# Mutating a minibinder against a NusB/RsmB/TIM44 domain-containing protein

Our target is a NusB/RsmB/TIM44 domain-containing protein from Hyphomicrobiales.

Target sequence: MAEKRIGKHVYKFDEICGWDAFDLADLAVEILVPFADIIESMVKNDKASAPEGEAAFVRAFSLAIRNRNTPAIRQIMERLLADCRVDGEPVVVGVKPATLDEIIAVSAFAAEVQFSRFFAAGALNKVLQQVGKAS

Starting binder: DEEEEKEEEKKELIIELVIKFFEFMITYVALEEAEENGEDEETIEKLRKKLAKNFKTLFKLLKKLVKVLKQ

Structure prediction before any mutation:
């Protein structure tokens, strides 16, 4: 059980387990694959420090966002918020958290809790290796 | 042991980068919804500034990671 003060309230989130956690991990990996491609490309081409590297990053990042990520991010946010608590009660988006800033912060908090162990256990290295294999 | 410290620094940097990337994507979706729902200009501008700040942070972390990986 993790908790965090956001605005005037304390939010609580327990990591989701079972098949829902597996589905969330799949969505997270799907979102990370294009990002990992960008990282690998910049490392291999030694362009990260040059002005061209920033422009290439902006272009690749904009393309990845445009093509696929909004529905997956919405699915992740909705599933995580469904398990969030505030003052012992379920979160109600628009009421608690009331503001967009708070909604973003609660969603980010839950995502950090949910995915932190997944990525700390070396899963990100597997995602990066997966991208390397796709070459 | 210096090699072990470098590996730990790399892992921490990757984790920080991924978490910031998710924060950026969550903010991006919130901005799209605010624009679709016709939220006021102050709200939309605040989200745009937050998104720009998140992006700058992402790029800084990425540059750090590339330097660590090239060592």
């Amino acid at each position: 059980m993790a908790e965090k003060r956001i605005g005037k309230h304390v939010y609580k989130f327990d990591e989701i387990c079972g098949w829902d956690a597996f589905d969330l991990a799949d969505l997270a990996v799907e979102i990370l694959v294009p990002f990992a491609d960008i990282i690998e490309s910049m490392v291999k081409n030694d362009k990260a420090s040059a002005p061209e590297g920033e422009a290439a990053f902006v272009r690749a990042f904009s393309l990845a966002i445009r093509n696929r990520n909004t529905p997956a991010i919405r699915q992740i946010m909705e599933r995580l918020l469904a398990d969030c608590r505030v003052d012992g009660e379920p979160v109600v988006v628009g009421v608690k958290p009331a503001t967009l800033d708070e909604i973003i912060a609660v969603s980010a908090f839950a995502a950090e809790v949910q995915f932190s162990r997944f990525f700390a256990a070396g899963a990100l290295n597997k995602v990066l290796q997966q991208v390397g294999k796709a070459s | 042991d210096e090699e072990e410290e470098k590996e730990e620094e790399k892992k921490e940097l990757i984790i920080e980068l991924v978490i910031k990337f998710f924060e950026f994507m969550i903010t991006y979706v919130a901005l799209e919804e605010a624009e679709e729902n016709g939220e006021d200009e102050e709200t939309i501008e605040k989200l745009r500034k937050k998104l720009a700040k998140n992006f700058k942070t992402l790029f800084k972390l990425l540059k750090k990671l590339v330097k660590v990986l090239k060592q």

Every structure and binding outcome we discuss is a computed prediction, not a measurement.

## 1. Glu33Asn

Glu33Asn is predicted to be binding-neutral. On the binder's first helix, Glu33 forms a salt bridge with target Arg74, and asparagine replaces it with a hydrogen bond. A neutral polar partner apparently serves just as well. We keep the starting sequence as our working design.

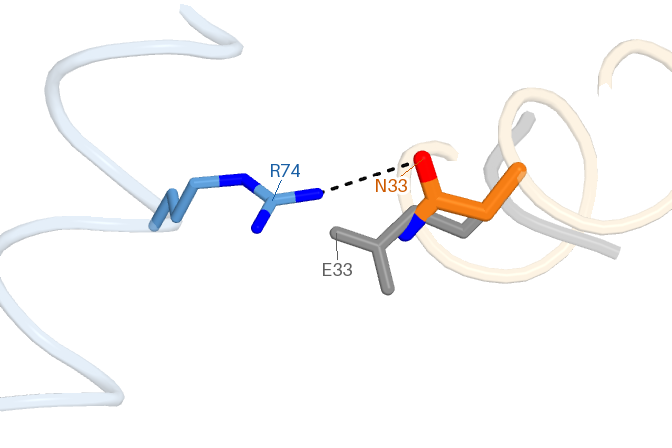
Glu33Asn beside Arg74, with the old side chain in gray, the new one in orange and the target's residues in blue. Dashes in these pictures mark polar contacts in a single prediction; the text goes by what most predictions agree on, which may be fewer bonds.

## 2. Phe24Leu and Val29Met

Here's my read on Phe24Leu with Val29Met: probably no real difference in predicted affinity. Both sit on the first helix. Phe24 rests against target Phe61 and Ile65, whereas leucine only grazes Ile65. Methionine keeps valine's target neighbors, Thr70, Ile73, Arg74 and Met77. The mutations could be individually harmless or could offset each other, and neither is kept.

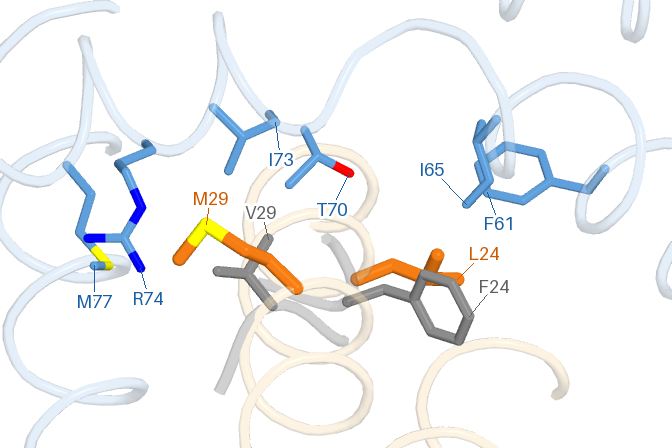
Phe24Leu and Val29Met, with target Phe61, Ile65, Thr70, Ile73, Arg74 and Met77.

## 3. Phe59Tyr

Introduce Phe59Tyr and what you get is no shift in predicted binding. On the binder's second helix, Phe59 lies against target Glu54 and Phe57. Tyrosine also reaches Met42 and Gly53, and hydrogen-bonds to the backbone of Ala48 and Glu54. Perhaps those bonds only repay the cost of taking a hydroxyl out of water. Phenylalanine stays.

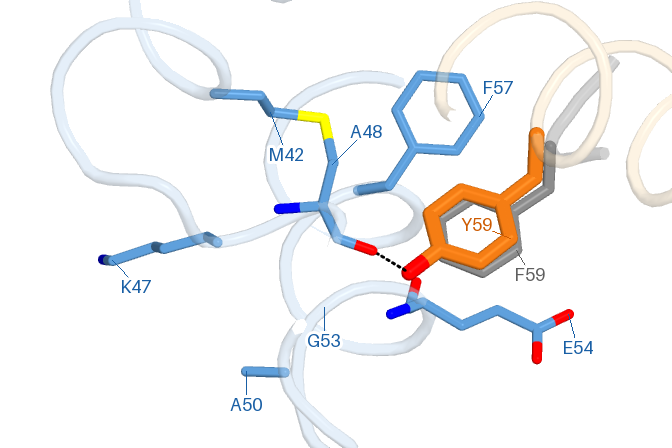
Phe59Tyr among target Met42, Ala48, Gly53, Glu54 and Phe57.

## 4. Lys46Gln

With the Lys46Gln mutant, modelled target binding is preserved. This second-helix lysine makes a salt bridge with target Asp101, while glutamine finds no lasting partner. The charge pair seems to contribute little, possibly because water competes for it. The working design is unchanged.

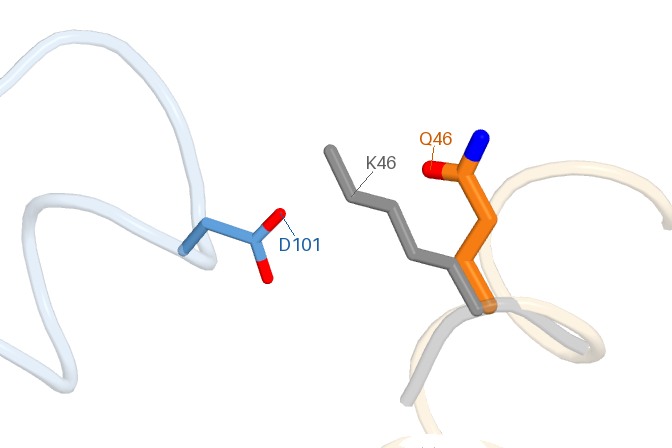
Lys46Gln near target Asp101.

## 5. Ile14Thr

Ile14Thr is binding-neutral in the prediction. Early in the first helix, Ile14 touches target Leu124 and Leu128; the smaller, more polar threonine retains only Leu128. I infer that this end of the interface has some slack. We stay with isoleucine.

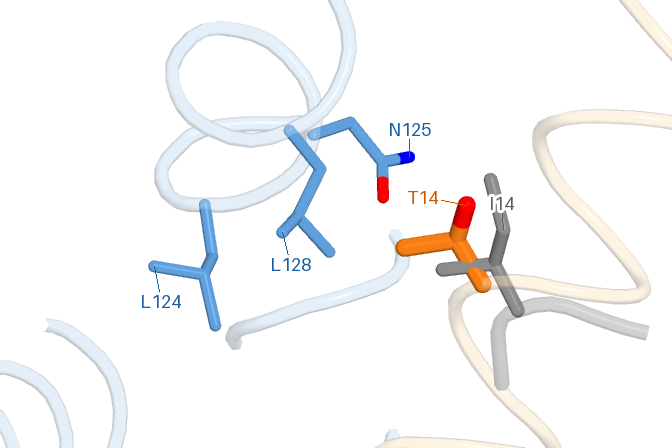
Ile14Thr beside target Leu124 and Leu128.

## 6. Ile26Phe

My read on Ile26Phe is a probable gain in predicted affinity. Ile26, on the first helix, meets target Met77, Ile104, Ser107 and Ala108. The ring gives up Ile104 but adds Ile73, Ile76 and Ala111, and binder Phe22 picks up Ala111 too. In this setting, the ring may fit that largely nonpolar patch better. This becomes the working design.

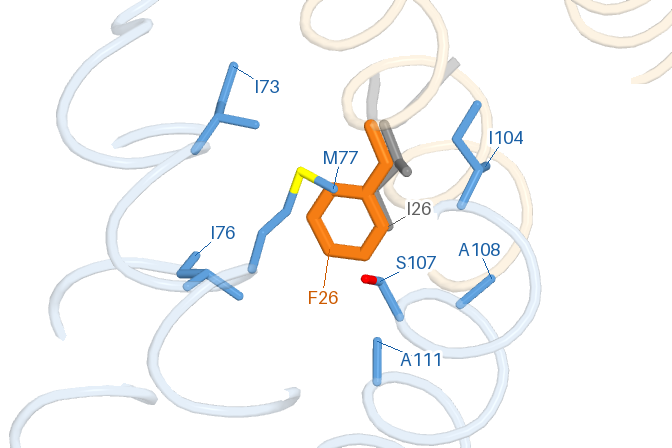
Ile26Phe among target Ile73, Ile76, Met77, Ile104, Ser107, Ala108 and Ala111.

## 7. Phe26Leu and Thr27Asn

Introduce Phe26Leu with Thr27Asn and you get a steep decline in predicted binding. The variant removes the ring we just added and makes its neighbor, which touches target Ile104, more polar. The complex cannot be placed reliably, so we have no new contacts to explain the loss or divide the blame. We discard both.

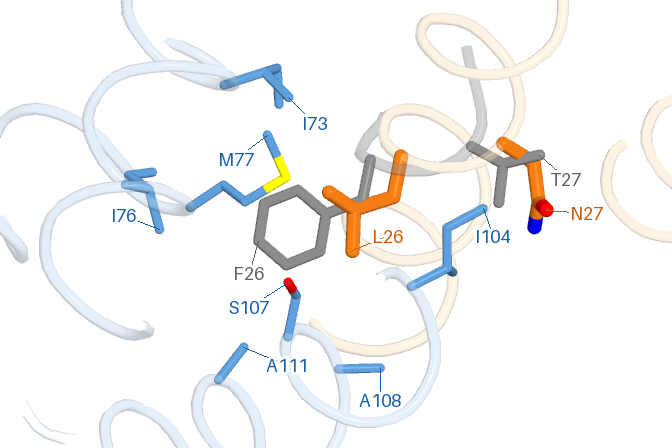
Phe26Leu and Thr27Asn, with target Ile73, Ile76, Met77, Ile104 and Ala108.

## 8. Lys10Met, Phe26Val and Leu65Tyr

In the triple mutant Lys10Met, Phe26Val and Leu65Tyr, predicted binding is diminished. On the first helix, methionine loses lysine's glancing contact with target Asn125, and valine reaches only Met77 and Ile104. On the second, tyrosine touches target Ile39, as leucine did. Binder Phe22 also loses Ala28 and Phe115. Thinner packing might be responsible, but we cannot single out a mutation. None carries forward.

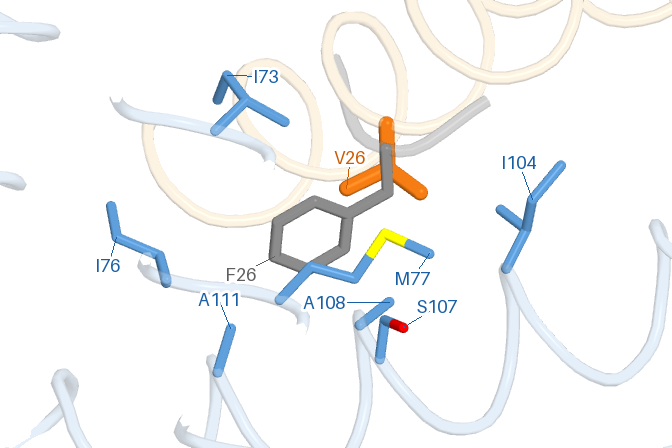
Phe26Val, with target Ile73, Ile76, Met77, Ile104 and Ala111.

## 9. Phe26Arg and Leu62Ile

Phe26Arg with Leu62Ile is a large predicted loss for binding, with no trustworthy arrangement of the complex. Arginine brings a charge to the ring's nonpolar site, and isoleucine reshapes a second-helix side chain that lay against target Ile39, Phe57 and Phe61. I suspect the cost of burying a charge, though this pair cannot establish that. We drop both.

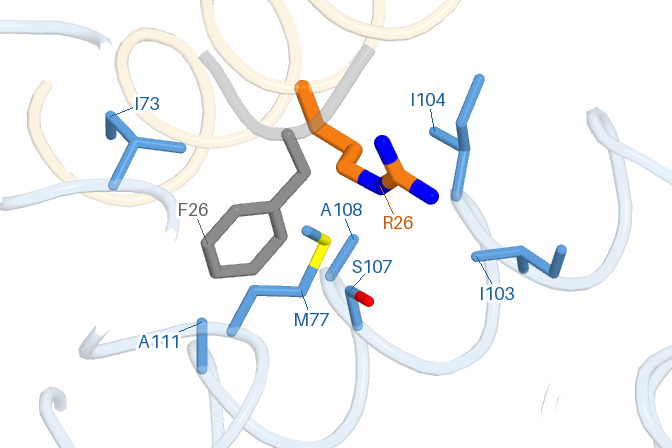
Phe26Arg, with target Ile73, Met77, Ile104, Ser107, Ala108 and Ala111.

## 10. Leu58Ile

Here's my read on Leu58Ile: probably a gain in modelled affinity. On the second helix, leucine touches target Phe61, and isoleucine touches both Phe61 and Phe57. Binder Val18 gains Leu32, while Phe22 loses Ala111. The side chain is no larger, so moving its branch may simply suit these aromatic rings. Ile58 joins the working design.

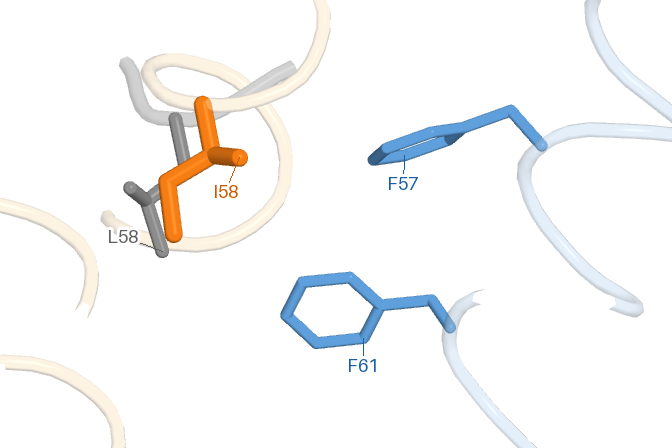
Leu58Ile against target Phe57 and Phe61.

## 11. Phe59Trp and Val66Ile

Introduce Phe59Trp with Val66Ile and what you get is an improvement in predicted binding. Both enlarge second-helix side chains. Tryptophan keeps target Glu54 and Phe57 and adds Met42, Ala48 and Gly53. Isoleucine extends valine's contact with Met42 to Val43 and Ala48. Broader nonpolar coverage is a plausible reason, although tyrosine at 59 also added contacts without benefit. The pair shares the credit and is carried forward.

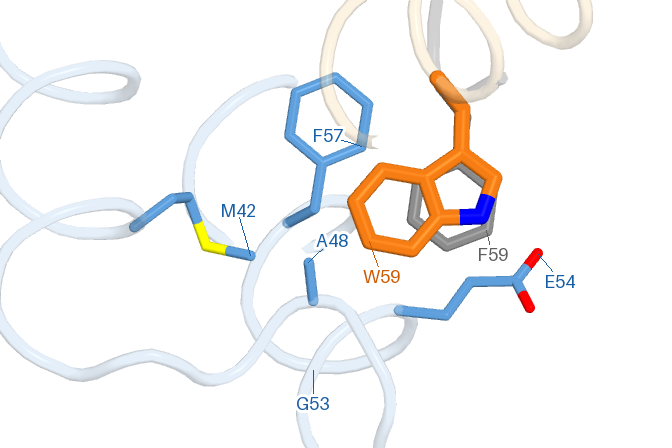
Phe59Trp among target Met42, Ala48, Gly53, Glu54 and Phe57.

## 12. Phe21Tyr, Ala30Leu and Ile66Arg

In the mutant combining Phe21Tyr, Ala30Leu and Ile66Arg, computed target binding is enhanced. On the first helix, Tyr21 keeps target Ile31, Leu32, Phe35 and Phe61, while Leu30 reaches beyond alanine's Ile104 to Met77 and Ile103. On the second, Arg66 trades nonpolar packing for hydrogen bonds to the target backbone at Met42, Asn45 and Asp46.

Arginine is well suited to backbone carbonyls where a helix runs into a loop, and leucine may fill space that alanine leaves empty. Either could help; we keep all three mutations.

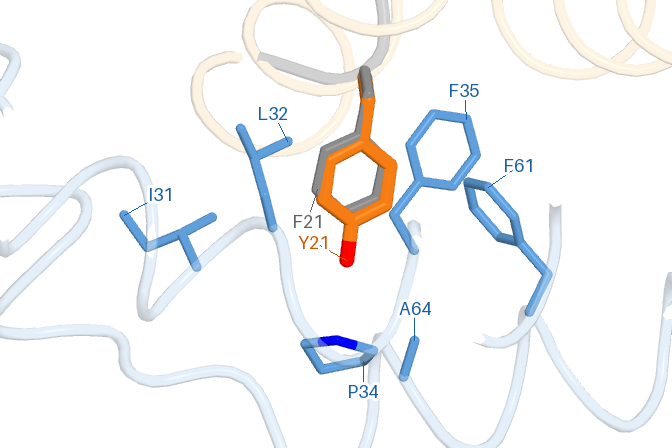
Phe21Tyr among target Ile31, Leu32, Phe35 and Phe61.

## 13. Met25Phe and Leu30Phe

Met25Phe with Leu30Phe is a predicted loss for binding. Both first-helix rings retain their predecessors' target contacts: Phe25 adds Ala64 to Ile65, Arg68 and Ile73, and Phe30 adds Leu100. Elsewhere, though, binder Glu23 loses Ala108 and Val29 loses Thr70. The bulkier pair may disturb how the helix sits. We retain methionine and leucine.

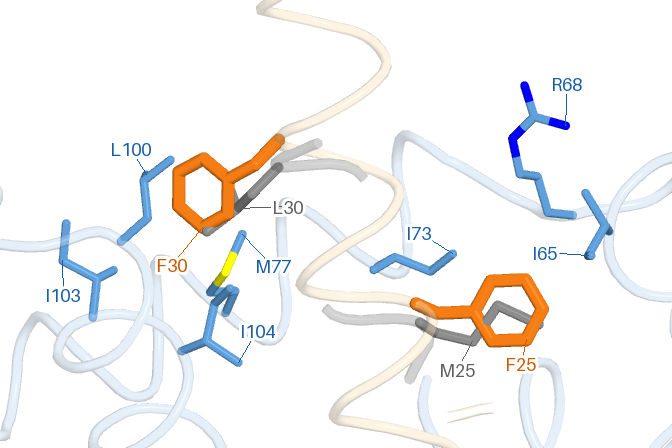
Met25Phe and Leu30Phe, with target Ile65, Arg68, Ile73, Met77, Leu100 and Ile104.

## 14. Tyr28Phe

My read on Tyr28Phe is probably no real difference in predicted affinity. Either first-helix ring lies against target Ile65 and Arg68, suggesting that the hydroxyl is dispensable. Tyrosine stays.

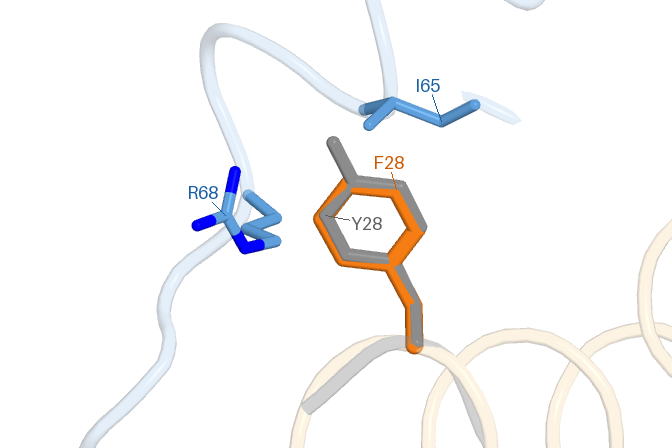
Tyr28Phe beside target Ile65 and Arg68.

## 15. Phe26Val

Introduce Phe26Val alone and you get an improvement in predicted binding. Valine keeps only target Met77 from the ring's broad patch, so local contacts do not explain the gain. Further along the helix, binder Ile14 gains Val131, Ile15 gains Phe119 and Leu17 gains Ile39, while some other contacts disappear.

Remember that phenylalanine beat isoleucine, and that valine was part of an unfavorable triple mutant. Since then we have changed several positions, including nearby Leu30, so the preferred size may depend on its surroundings. Val26 enters the working design.

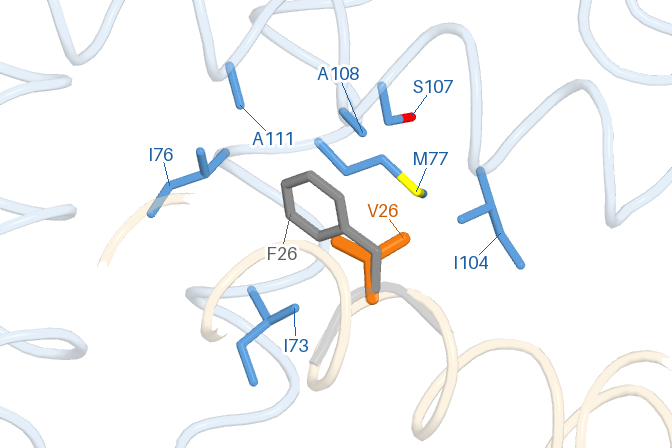
Phe26Val, with target Ile73, Ile76, Met77, Ser107, Ala108 and Ala111.

## 16. Lys11Phe

With the Lys11Phe mutant, modelled binding is diminished. Near the start of the first helix, lysine just brushes target Phe119 and Leu128. Phenylalanine settles against Phe119, but binder Ile14 loses Val131 and Leu17 loses Ile39. The new ring may cost more in neighboring packing than it contributes. We keep lysine.

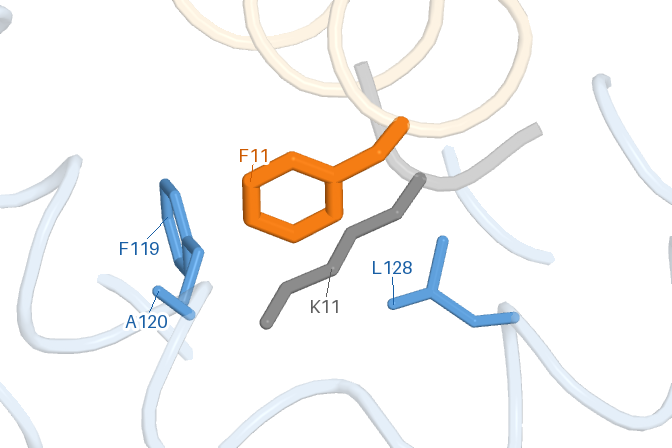
Lys11Phe near target Phe119, Ala120 and Leu128.

## 17. Tyr21Lys, Lys46Arg and Lys70Phe

Tyr21Lys with Lys46Arg and Lys70Phe is a large loss for predicted binding. Lys21 still lies against target Leu32, Phe35 and Phe61, and hydrogen-bonds to the backbone of Ile31 and Pro34. Arg46 preserves the salt bridge to target Asp101. At the binder's tail, Phe70 meets target Ser135, where lysine only skimmed Val43, and the whole binder shifts. Putting a charge in the ring's hydrophobic site is my leading suspect, but it is not tested alone. We reject all three.

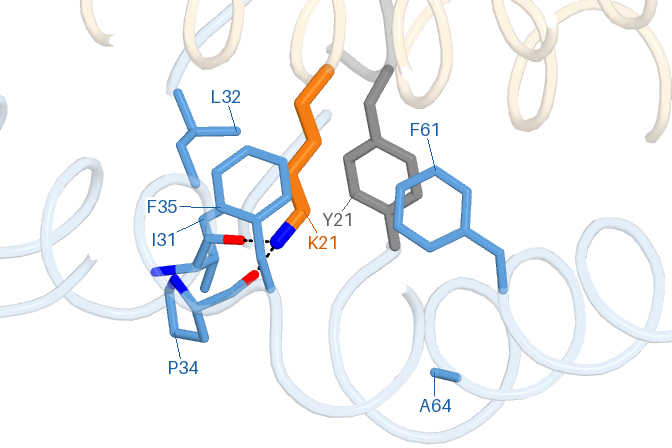
Tyr21Lys among target Ile31, Leu32, Pro34, Phe35 and Phe61.

## 18. Phe24Leu and Met25Gln

Here's my read on Phe24Leu with Met25Gln: probably a large loss in predicted affinity. Leucine makes only marginal contact with target Phe61 and Ile65, which the ring covered. Glutamine keeps Ile73 and adds Asn69, but loses Ile65 and Arg68. Phe24Leu was tolerated earlier alongside Val29Met, so I suspect the polar glutamine, or the combined loss of cover over Ile65. Neither is kept.

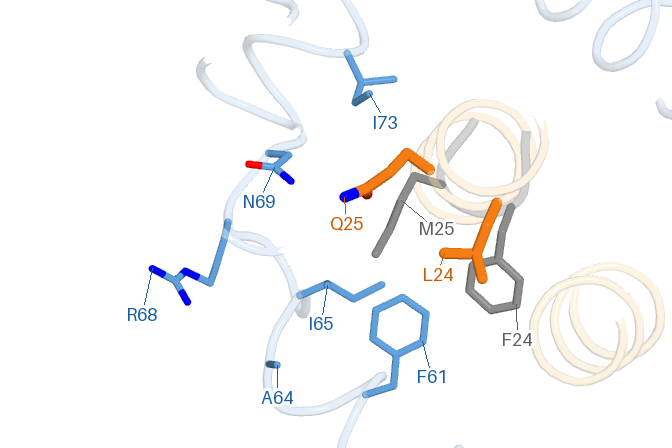
Phe24Leu and Met25Gln, with target Phe61, Ile65, Arg68, Asn69 and Ile73.

## What this target wants from a binder

The best design is variant 15, predicted to bind far better than the start, with a confidently modelled interface. It carries Phe21Tyr, Ile26Val, Ala30Leu, Leu58Ile, Phe59Trp and Val66Arg.

Final binder: DEEEEKEEEKKELIIELVIKYFEFMVTYVLLEEAEENGEDEETIEKLRKKLAKNFKTIWKLLKKLRKVLKQ

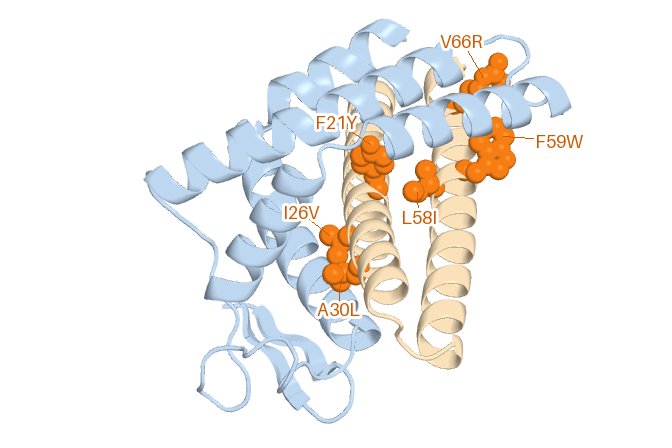
The final complex, with the target in pale blue, the binder in pale orange and side chains that differ from the start as orange spheres.

The predictions favor a broad hydrophobic face across both binder helices. On the first, rings at 21, 22 and 24 cover target Ile31, Leu32, Phe35, Phe61 and Phe115, with Met25 over Ile65 and Ile73, and Leu30 against Met77 and Ile104. Position 26 does best with a nonpolar side chain whose size suits its neighbors, here valine.

On the second helix, they favor isoleucine at 58, beside target Phe61. The favored combinations also include tryptophan at 59, which joins Leu62 against target Met42 and Phe57, and arginine at 66, bonding to the target's loop backbone. The salt bridges from binder positions 33 and 46 each look dispensable.

The predictions disfavor variants carrying a charge at 21 or 26, or polar amides at 25 or 27, though each came with other mutations. They also disfavor phenylalanine at 11, or at 25 and 30 together: a side chain that gains contacts can still disturb the packing around it.